# Fitting a nanobody to 7-cyano-7-deazaguanine synthase

How can a binder cover greasy side chains while satisfying the charges and backbone groups beside them? This site on 7-cyano-7-deazaguanine synthase from Planctomycetota poses that problem across a surface of helices, strands and loops.

Target sequence: MHGTKLNQNDSSVAVLLSGGLDSSLMLAKLVEDGRCVAPLYVRSGLFWEQAELAAVRRILAWFADRVRPLAILELPVRDIYGDHWSLTGEQIPDADSPDEAVFLPGRNLLLLVKAGLWCRQQGVPFLALGILDTNPFADASEEFLRTVETALNLYGDPPLQIIRPLQGVSKTEWMKWGQRWPLHETFSCIAPMDGLHCGGCNKCAERRRAFREAGIPDLTRYASDLDGKSVSPA

Starting nanobody: QLQLVESGGGLVQAGGSMRLSCAASGTSSFNTMGWHRQAPGKQRELVAKIALDVPNYDDSVKGRFTISRDNTKNTVYLQMNSLKVEDTAVYYCAAKDFLLGRGLYWGQGTQVTVSS

A model of the two together, with the target as the first chain:
């Protein structure tokens, strides 16, 4: 006989993880709110994938058994992206690059379709994506997310909802709240050096700025800060 | 069936203090709760909000008003000190449900009147 309800939020939420600040803070908030969380990571063969996945595993350890086991989904993209810098690691956008230079065309569409179909197969009614209000890219807009959601739901019942738990709160506010967690264990770099943040890429610059603007000490280990040590790419 | 229920408004002399409370009913969890006010003839304006546990204030109330929340009671408070006649307004509680990304939810408002 099964009919026990253990908490007020027994509906599962799948969480797309990137190991970065945004997805990690989203995860932490959902767990603190007592949600049943199904963590997902999508492997696409990106240059920084090994360091990113290692960070995902570190962040999941913050919660021990309070989340479901990590589900790893495979979605190779070389047949679409070819020799794109995000796969090869060559000519990675640096700290002086415009943010458009790190845009990966269609990335959110690929992630949402793969993860969304996984959610529907598993009977998980919510899929969370760590998008801040200030994200300017078309594949992070509300219109885009509703369009993908509509397409996924033409597949039948039960409906899946794509949700944005970071909405309505600034990056600075999220980080101030989140300093109760070891934020330095998250990973943002697109050009890792021996698993470390390189310190010189576009995403490392964004990370340094985020800590500075929040007034939080940046305890991240950056390869560019190492005194006399040799580090290797990836 | 979410309801936001304000309490604590009324009449107070300038220089005095007043505490507003807003309890959210139902099972919803909110990332952001706060207070807006609308004075006669003016548009509704933000007074203070608390995003997660991080407070933010309109410049006109900094140092005089304090926002806080009790997550166990799903309640937000506004402590108003050193009240001025220009603080006279209807004060509205607001909250945003983080799960569904819907717009702000509003209480019915409570009148605060500061007499000279």
């Amino acid at each position: 006989m099964h009919g026990t309800k253990l908490n007020q939020n027994d509906s599962s939420v799948a969480v797309l993880l990137s190991g970065g600040l945004d997805s990690s803070l989203m995860l932490a908030k959902l767990v603190e709110d007592g949600r049943c969380v199904a963590p997902l990571y999508v492997r696409s063969g990106l240059f920084w994938e090994q360091a990113e996945l290692a960070a995902v595993r570190r962040i999941l350890a913050w919660f021990a058994d309070r989340v479901r086991p990590l589900a790893i989904l495979e979605l190779p993209v070389r047949d679409i992206y070819g020799d794109h810098w995000s796969l090869t690691g060559e000519q990675i956008p640096d700290a002086d690059s415009p943010d458009e230079a790190v845009f990966l065309p269609g990335r959110n569409l690929l992630l949402l379709v793969k993860a969304g179909l996984w959610c529907r197969q598993q009977g998980v009614p919510f899929l969370a994506l760590g998008i801040l209000d200030t994200n300017p890219f078309a594949d992070a807009s509300e219109e885009f997310l509703r369009t993908v959601e509509t397409a996924l739901n033409l597949y039948g019942d039960p409906p899946l909802q794509i949700i944005r738990p970071l909405q309505g709160v600034s990056k600075t506010e999220w980080m101030k709240w989140g300093q109760r967690w070891p934020l330095h264990e998250t990973f943002s770099c697109i050009a890792p050096m021996d698993g470390l943040h390189c310190g010189g890429c576009n995403k490392c610059a964004e990370r340094r700025r985020a800590f500075r603007e929040a007034g939080i000490p940046d305890l991240t280990r950056y390869a560019s800060d190492l005194d006399g040590k040799s580090v290797s790419p990836a | 069936q979410l309801q936001l229920v304000e309490s604590g408004g009324g009449l107070v002399q300038a220089g005095g203090s007043m505490r507003l409370s807003c309890a959210a009913s139902g099972t919803s969890s909110f990332n952001t709760m706060g207070w807006h006010r609308q004075a006669p003839g003016k548009q509704r304006e933000l007074v203070a909000k608390i995003a997660l546990d991080v407070p933010n204030y309109d410049d006109s109330v900094k140092g005089r008003f304090t926002i806080s929340r009790d997550n166990t009671k799903n309640t937000v408070y506004l402590q108003m000190n050193s009240l001025k006649v220009e603080d006279t307004a209807v004060y509205y509680c607001a909250a945003k449900d983080f799960l569904l990304g819907r717009g702000l939810y509003w209480g019915q408002g409570t009148q605060v009147t500061v007499s000279s």

All structures and effects on binding described here are computed, not measured. Each variant is made from the template, the best design so far, and compared with it. Numbering is sequential along each chain rather than by an antibody scheme.

## 1. Ser29 to Arg and Leu52 to Phe

Is there room to enlarge both Ser29, which hydrogen-bonds to target Asp33, and Leu52, which nestles among target Lys29, Val169, Trp174 and Trp177?

The variant ranks far lower and has no reliable placement. Crowding is plausible, but neither mutation can be blamed alone.

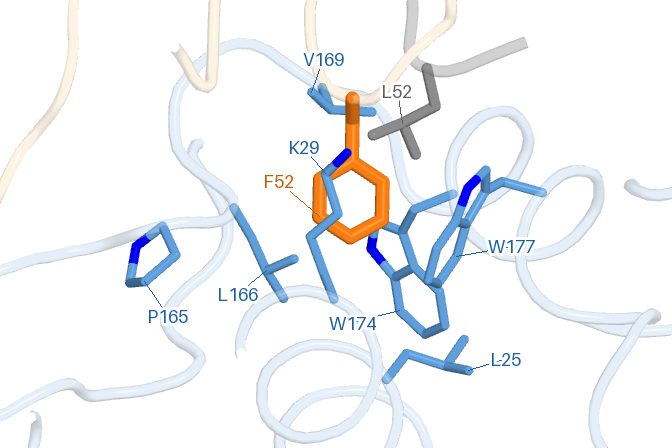
Leu52 to Phe, with the old side chain gray, the new one orange and target residues, including Val169, Trp174 and Trp177, blue. Here and below, any dashes link polar atoms that lie close in one sampled model; some don't hold up in repeat predictions, and the text doesn't count them.

## 2. Thr32 to His

What does a ring do at Thr32 in CDR1, which only grazes target Gly168 and Val169?

The predicted effect is negative, and the pose is uncertain. Histidine may be too bulky so near the target loop.

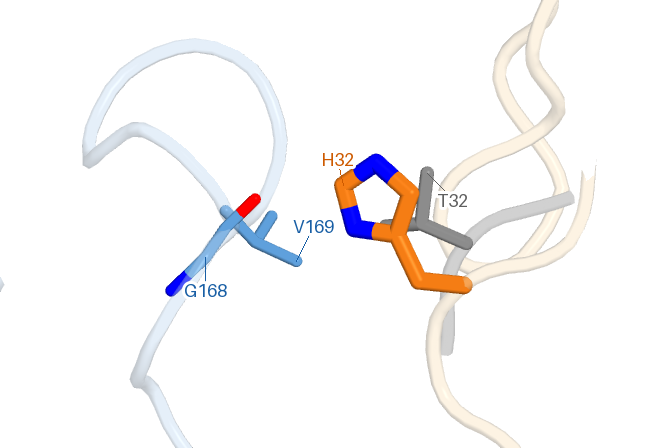
Thr32 to His beside target Gly168 and Val169.

## 3. Phe98 to Trp

Phe98 in CDR3 rests on target Leu30 and Pro165. Does a larger aromatic matter?

The ranking is essentially unchanged, so the template stays. Tryptophan lies against target Ile163 and Pro165 and forms a backbone-to-backbone hydrogen bond with Arg164, apparently an even trade.

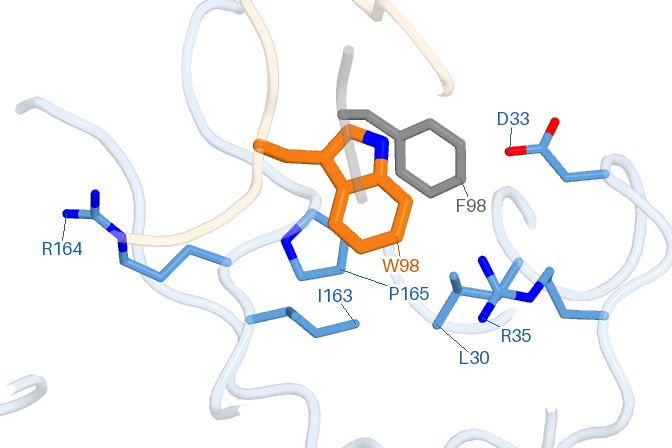
Phe98 to Trp near target Leu30, Ile163, Arg164 and Pro165.

## 4. Asp53 to Trp

Can an aromatic replace Asp53 in CDR2, which forms a salt bridge with target Arg180?

The calculation strongly disfavors it. No dependable pose emerges, and either lost charge pairing or added bulk could be responsible.

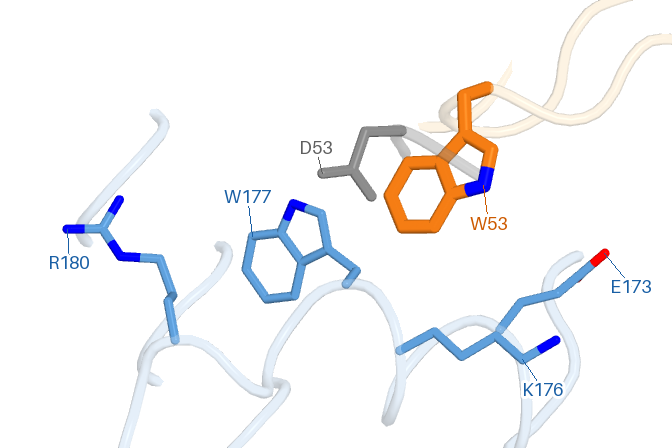
Asp53 to Trp near target Lys176, Trp177 and Arg180.

## 5. Ser29 to Tyr and Leu52 to Met

What if tyrosine replaces the serine bonded to target Asp33, while flexible methionine takes leucine's place against target Trp174 and Trp177?

This pair is far inferior by the score, with no trustworthy pose. Leucine's branched shape may matter, or position 29 may need to stay small.

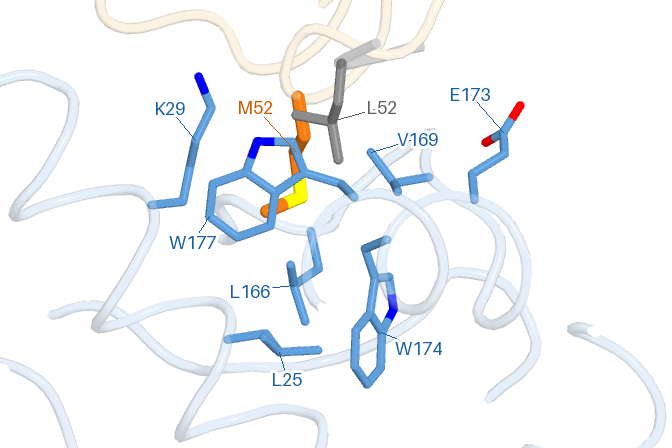
Leu52 to Met among target Lys29, Val169, Trp174 and Trp177.

## 6. Leu52 to Pro

How does proline fare as the only mutation, replacing the leucine that contacts target Val169, Trp174 and Trp177?

The predicted effect is strongly negative, and the nanobody cannot be placed with confidence. Proline probably underfills the patch and may distort CDR2.

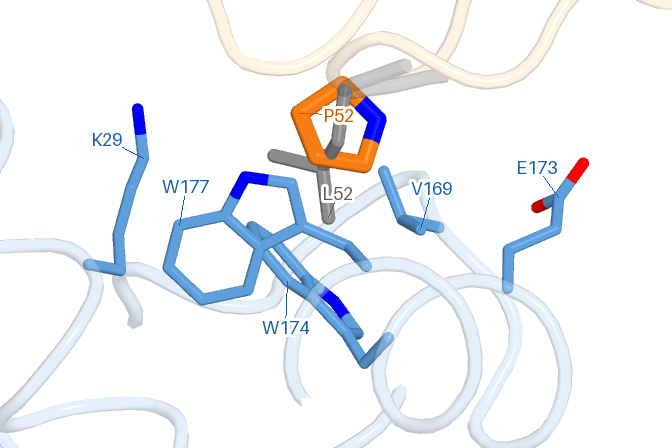
Leu52 to Pro facing target Val169, Trp174 and Trp177.

## 7. Lys96 to Arg

Lys96 in CDR3 leans on target Gln167. Does the kind of positive side chain matter?

The variant ranks higher and becomes the template. Arginine lies against target Gly168, where its flat guanidinium group may suit the exposed backbone.

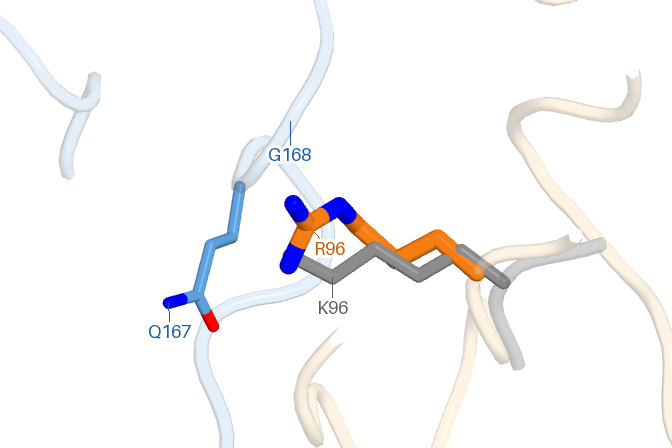
Lys96 to Arg beside target Gln167 and Gly168.

## 8. Asn31 to Asp

In this template, Asn31 hydrogen-bonds to the backbone of target Gln167 and touches Val169. Can an acid of similar shape stand in?

The mutation is computed to be unfavorable. Aspartate only brushes target Lys29 and Pro165, probably because it cannot donate a hydrogen bond to a backbone carbonyl. Nanobody Thr32 also loses its bond to target Gly168, and nanobody Lys49 and Ala51 lose their interactions with target Glu173.

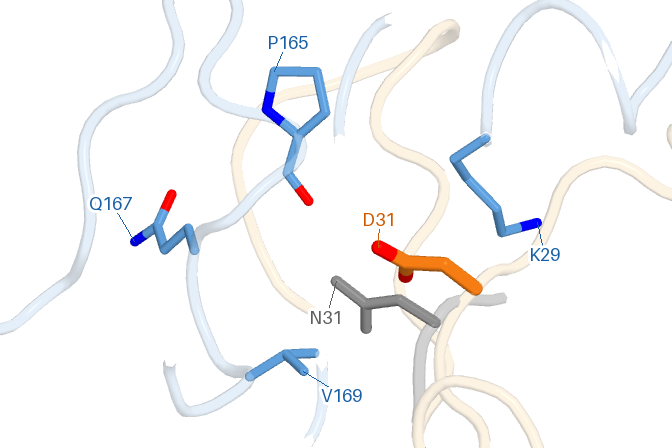
Asn31 to Asp near target Lys29, Pro165, Gln167 and Val169.

## 9. Leu52 to Trp and Val54 to Arg

Leu52 sits against the target's tryptophans, and Val54 against target Glu173 and Lys176. What happens when both grow?

The variant ranks far lower and lacks a credible pose. Overfilling may outweigh any attraction between arginine and target Glu173.

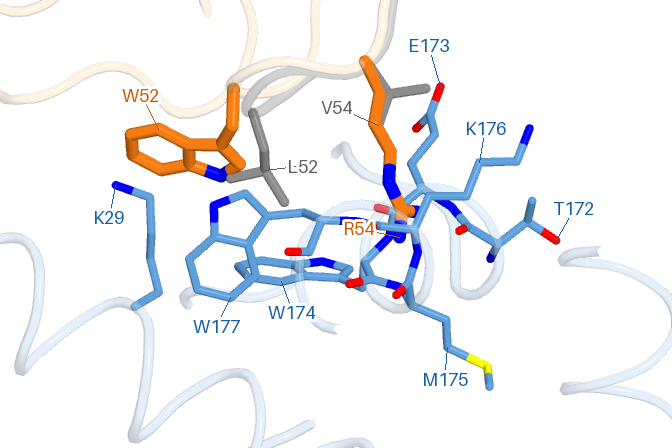
Leu52 to Trp and Val54 to Arg, laid onto the template's pose near target Glu173, Trp174, Lys176 and Trp177.

## 10. Asn56 to His and Gly101 to Leu

Asn56 hydrogen-bonds to target Glu173, while Gly101 skims target Gln167. What do larger residues bring?

The pair is strongly disfavored by the calculation. His56 scarcely reaches Glu173, Leu101 finds no steady partner, and nanobody Thr32, Lys49 and Ala51 lose the same contacts as in variant 8. Losing the Asn56 bond may contribute, as may a stiffer CDR3.

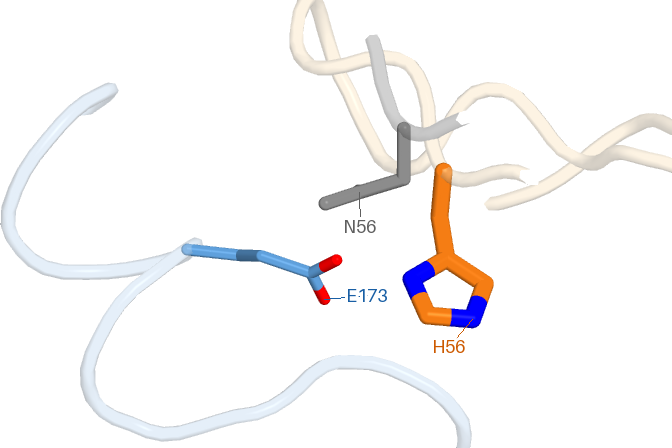
Asn56 to His beside target Glu173.

## 11. Thr32 to Val and Phe98 to Tyr

Thr32 bonds to the backbone of target Gly168, and Phe98 now contacts target Lys29, Leu30, Pro165 and Trp174. What if the first loses a hydroxyl and the second gains one?

The predicted effect is positive, and both mutations enter the template. Val32 rests on Gly168, while Tyr98 keeps Leu30 and Pro165 and hydrogen-bonds to target Asp33 and Arg35. These bonds may offset what nanobody Ser29, Lys49 and Arg96 lose with target Asp33, Glu173 and Gly168, respectively, though neither mutation is tested alone.

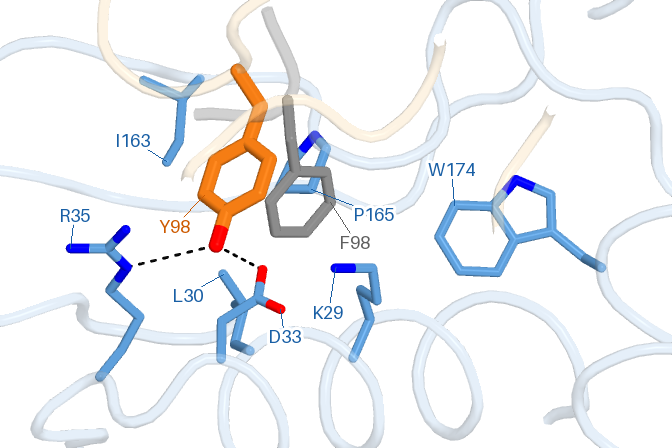
Phe98 to Tyr among target Leu30, Asp33, Arg35 and Pro165.

## 12. Phe30 to Ile and Arg102 to Gln

Phe30 has no stable target contact, while Arg102 pairs with target Glu149 but presses against the like-charged Arg146. How does replacing both play out?

The variant is superior by the score and becomes the template. Ile30 grazes target Lys29, and Gln102 meets target Glu142. Nanobody Ser28 and Leu99 gain hydrogen bonds to target Arg35 and Gln161, and nanobody Arg96 regains target Gly168, although nanobody Asn31 and Val32 lose some packing. Relief of charge repulsion is a plausible reason, but Ile30 may also contribute.

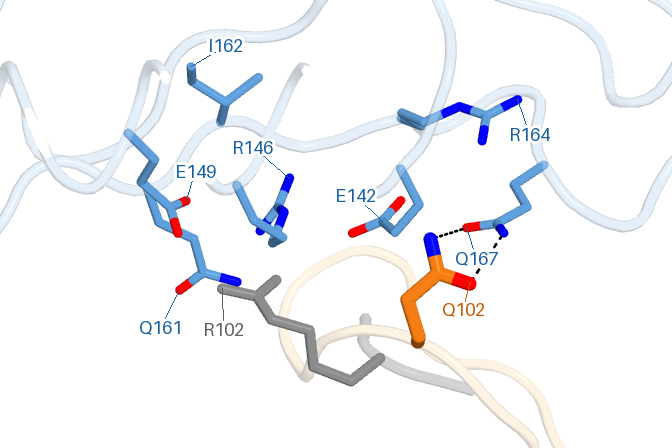
Arg102 to Gln near target Glu142, Arg146 and Glu149.

## 13. Asn56 to Tyr and Arg96 to Leu

Can more hydrophobic residues replace Asn56, bonded to target Glu173, and Arg96, lying along target Gln167 and Gly168?

This combination ranks lower. Leu96 still touches Gln167, but Tyr56 has no lasting contact, and among other shifts nanobody Ser28 loses its bond to target Arg35. As in variant 10, the missing Glu173 hydrogen bond is a possible cause.

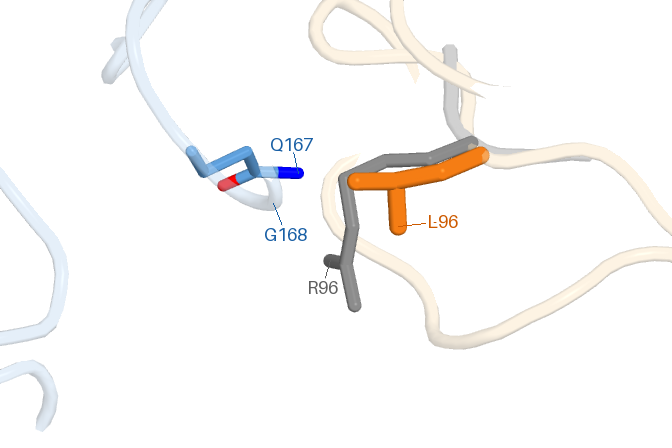
Arg96 to Leu beside target Gln167 and Gly168.

## 14. Ser28 to Gln and Gly101 to Gln

Ser28 hydrogen-bonds to target Arg35, and Gly101 now lightly touches target Gln161. What does glutamine do at both?

The predicted effect is about neutral, and the template is kept. Gln101 hydrogen-bonds to target Arg146 and Glu149, whereas Gln28 gives up Arg35 and only brushes target Asp33. Gain and loss may cancel.

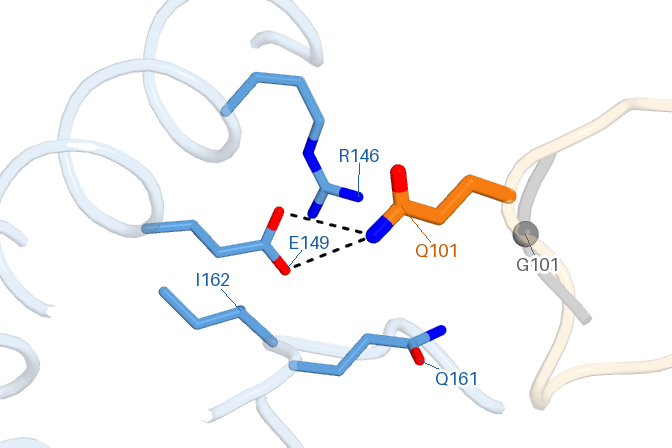
Gly101 to Gln near target Arg146, Glu149 and Gln161.

## What this target wants

The best design is variant 12, carrying Phe30 to Ile, Thr32 to Val, Lys96 to Arg, Phe98 to Tyr and Arg102 to Gln. It ranks far higher than the start, and its interface is predicted with moderate confidence.

Final nanobody: QLQLVESGGGLVQAGGSMRLSCAASGTSSINVMGWHRQAPGKQRELVAKIALDVPNYDDSVKGRFTISRDNTKNTVYLQMNSLKVEDTAVYYCAARDYLLGQGLYWGQGTQVTVSS

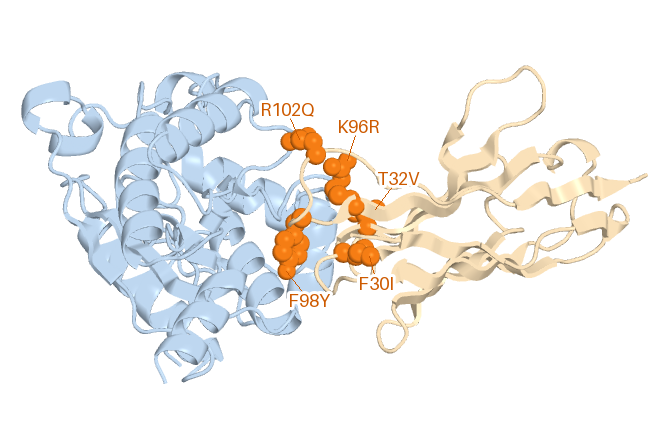
The final complex, with the target pale blue, the nanobody pale orange and side chains that differ from the start as orange spheres.

The predictions favor a medium-sized, branched hydrophobe at nanobody position 52, against target Val169, Trp174 and Trp177, flanked by compact Ala51, Asp53 and Val54. They also favor small hydrogen-bond donors: Asn31 for the target's loop backbone and Asn56 for target Glu173.

In CDR3, the preferred design places Arg96 along target Gln167 and Gly168, Tyr98 on target Leu30 and Pro165 with a bond to Asp33, Leu99 on target Phe126, and neutral Gln102 by target Glu142. Of the retained mutations, only Arg96 is supported on its own; Tyr98 comes with Val32, and Gln102 with Ile30.

The calculations argue against proline at nanobody position 52, tryptophan at 53, aspartate at 31 and histidine at 32. Every variant that replaces Leu52 or Asn56 ranks lower, although most carry a second mutation that may share the blame.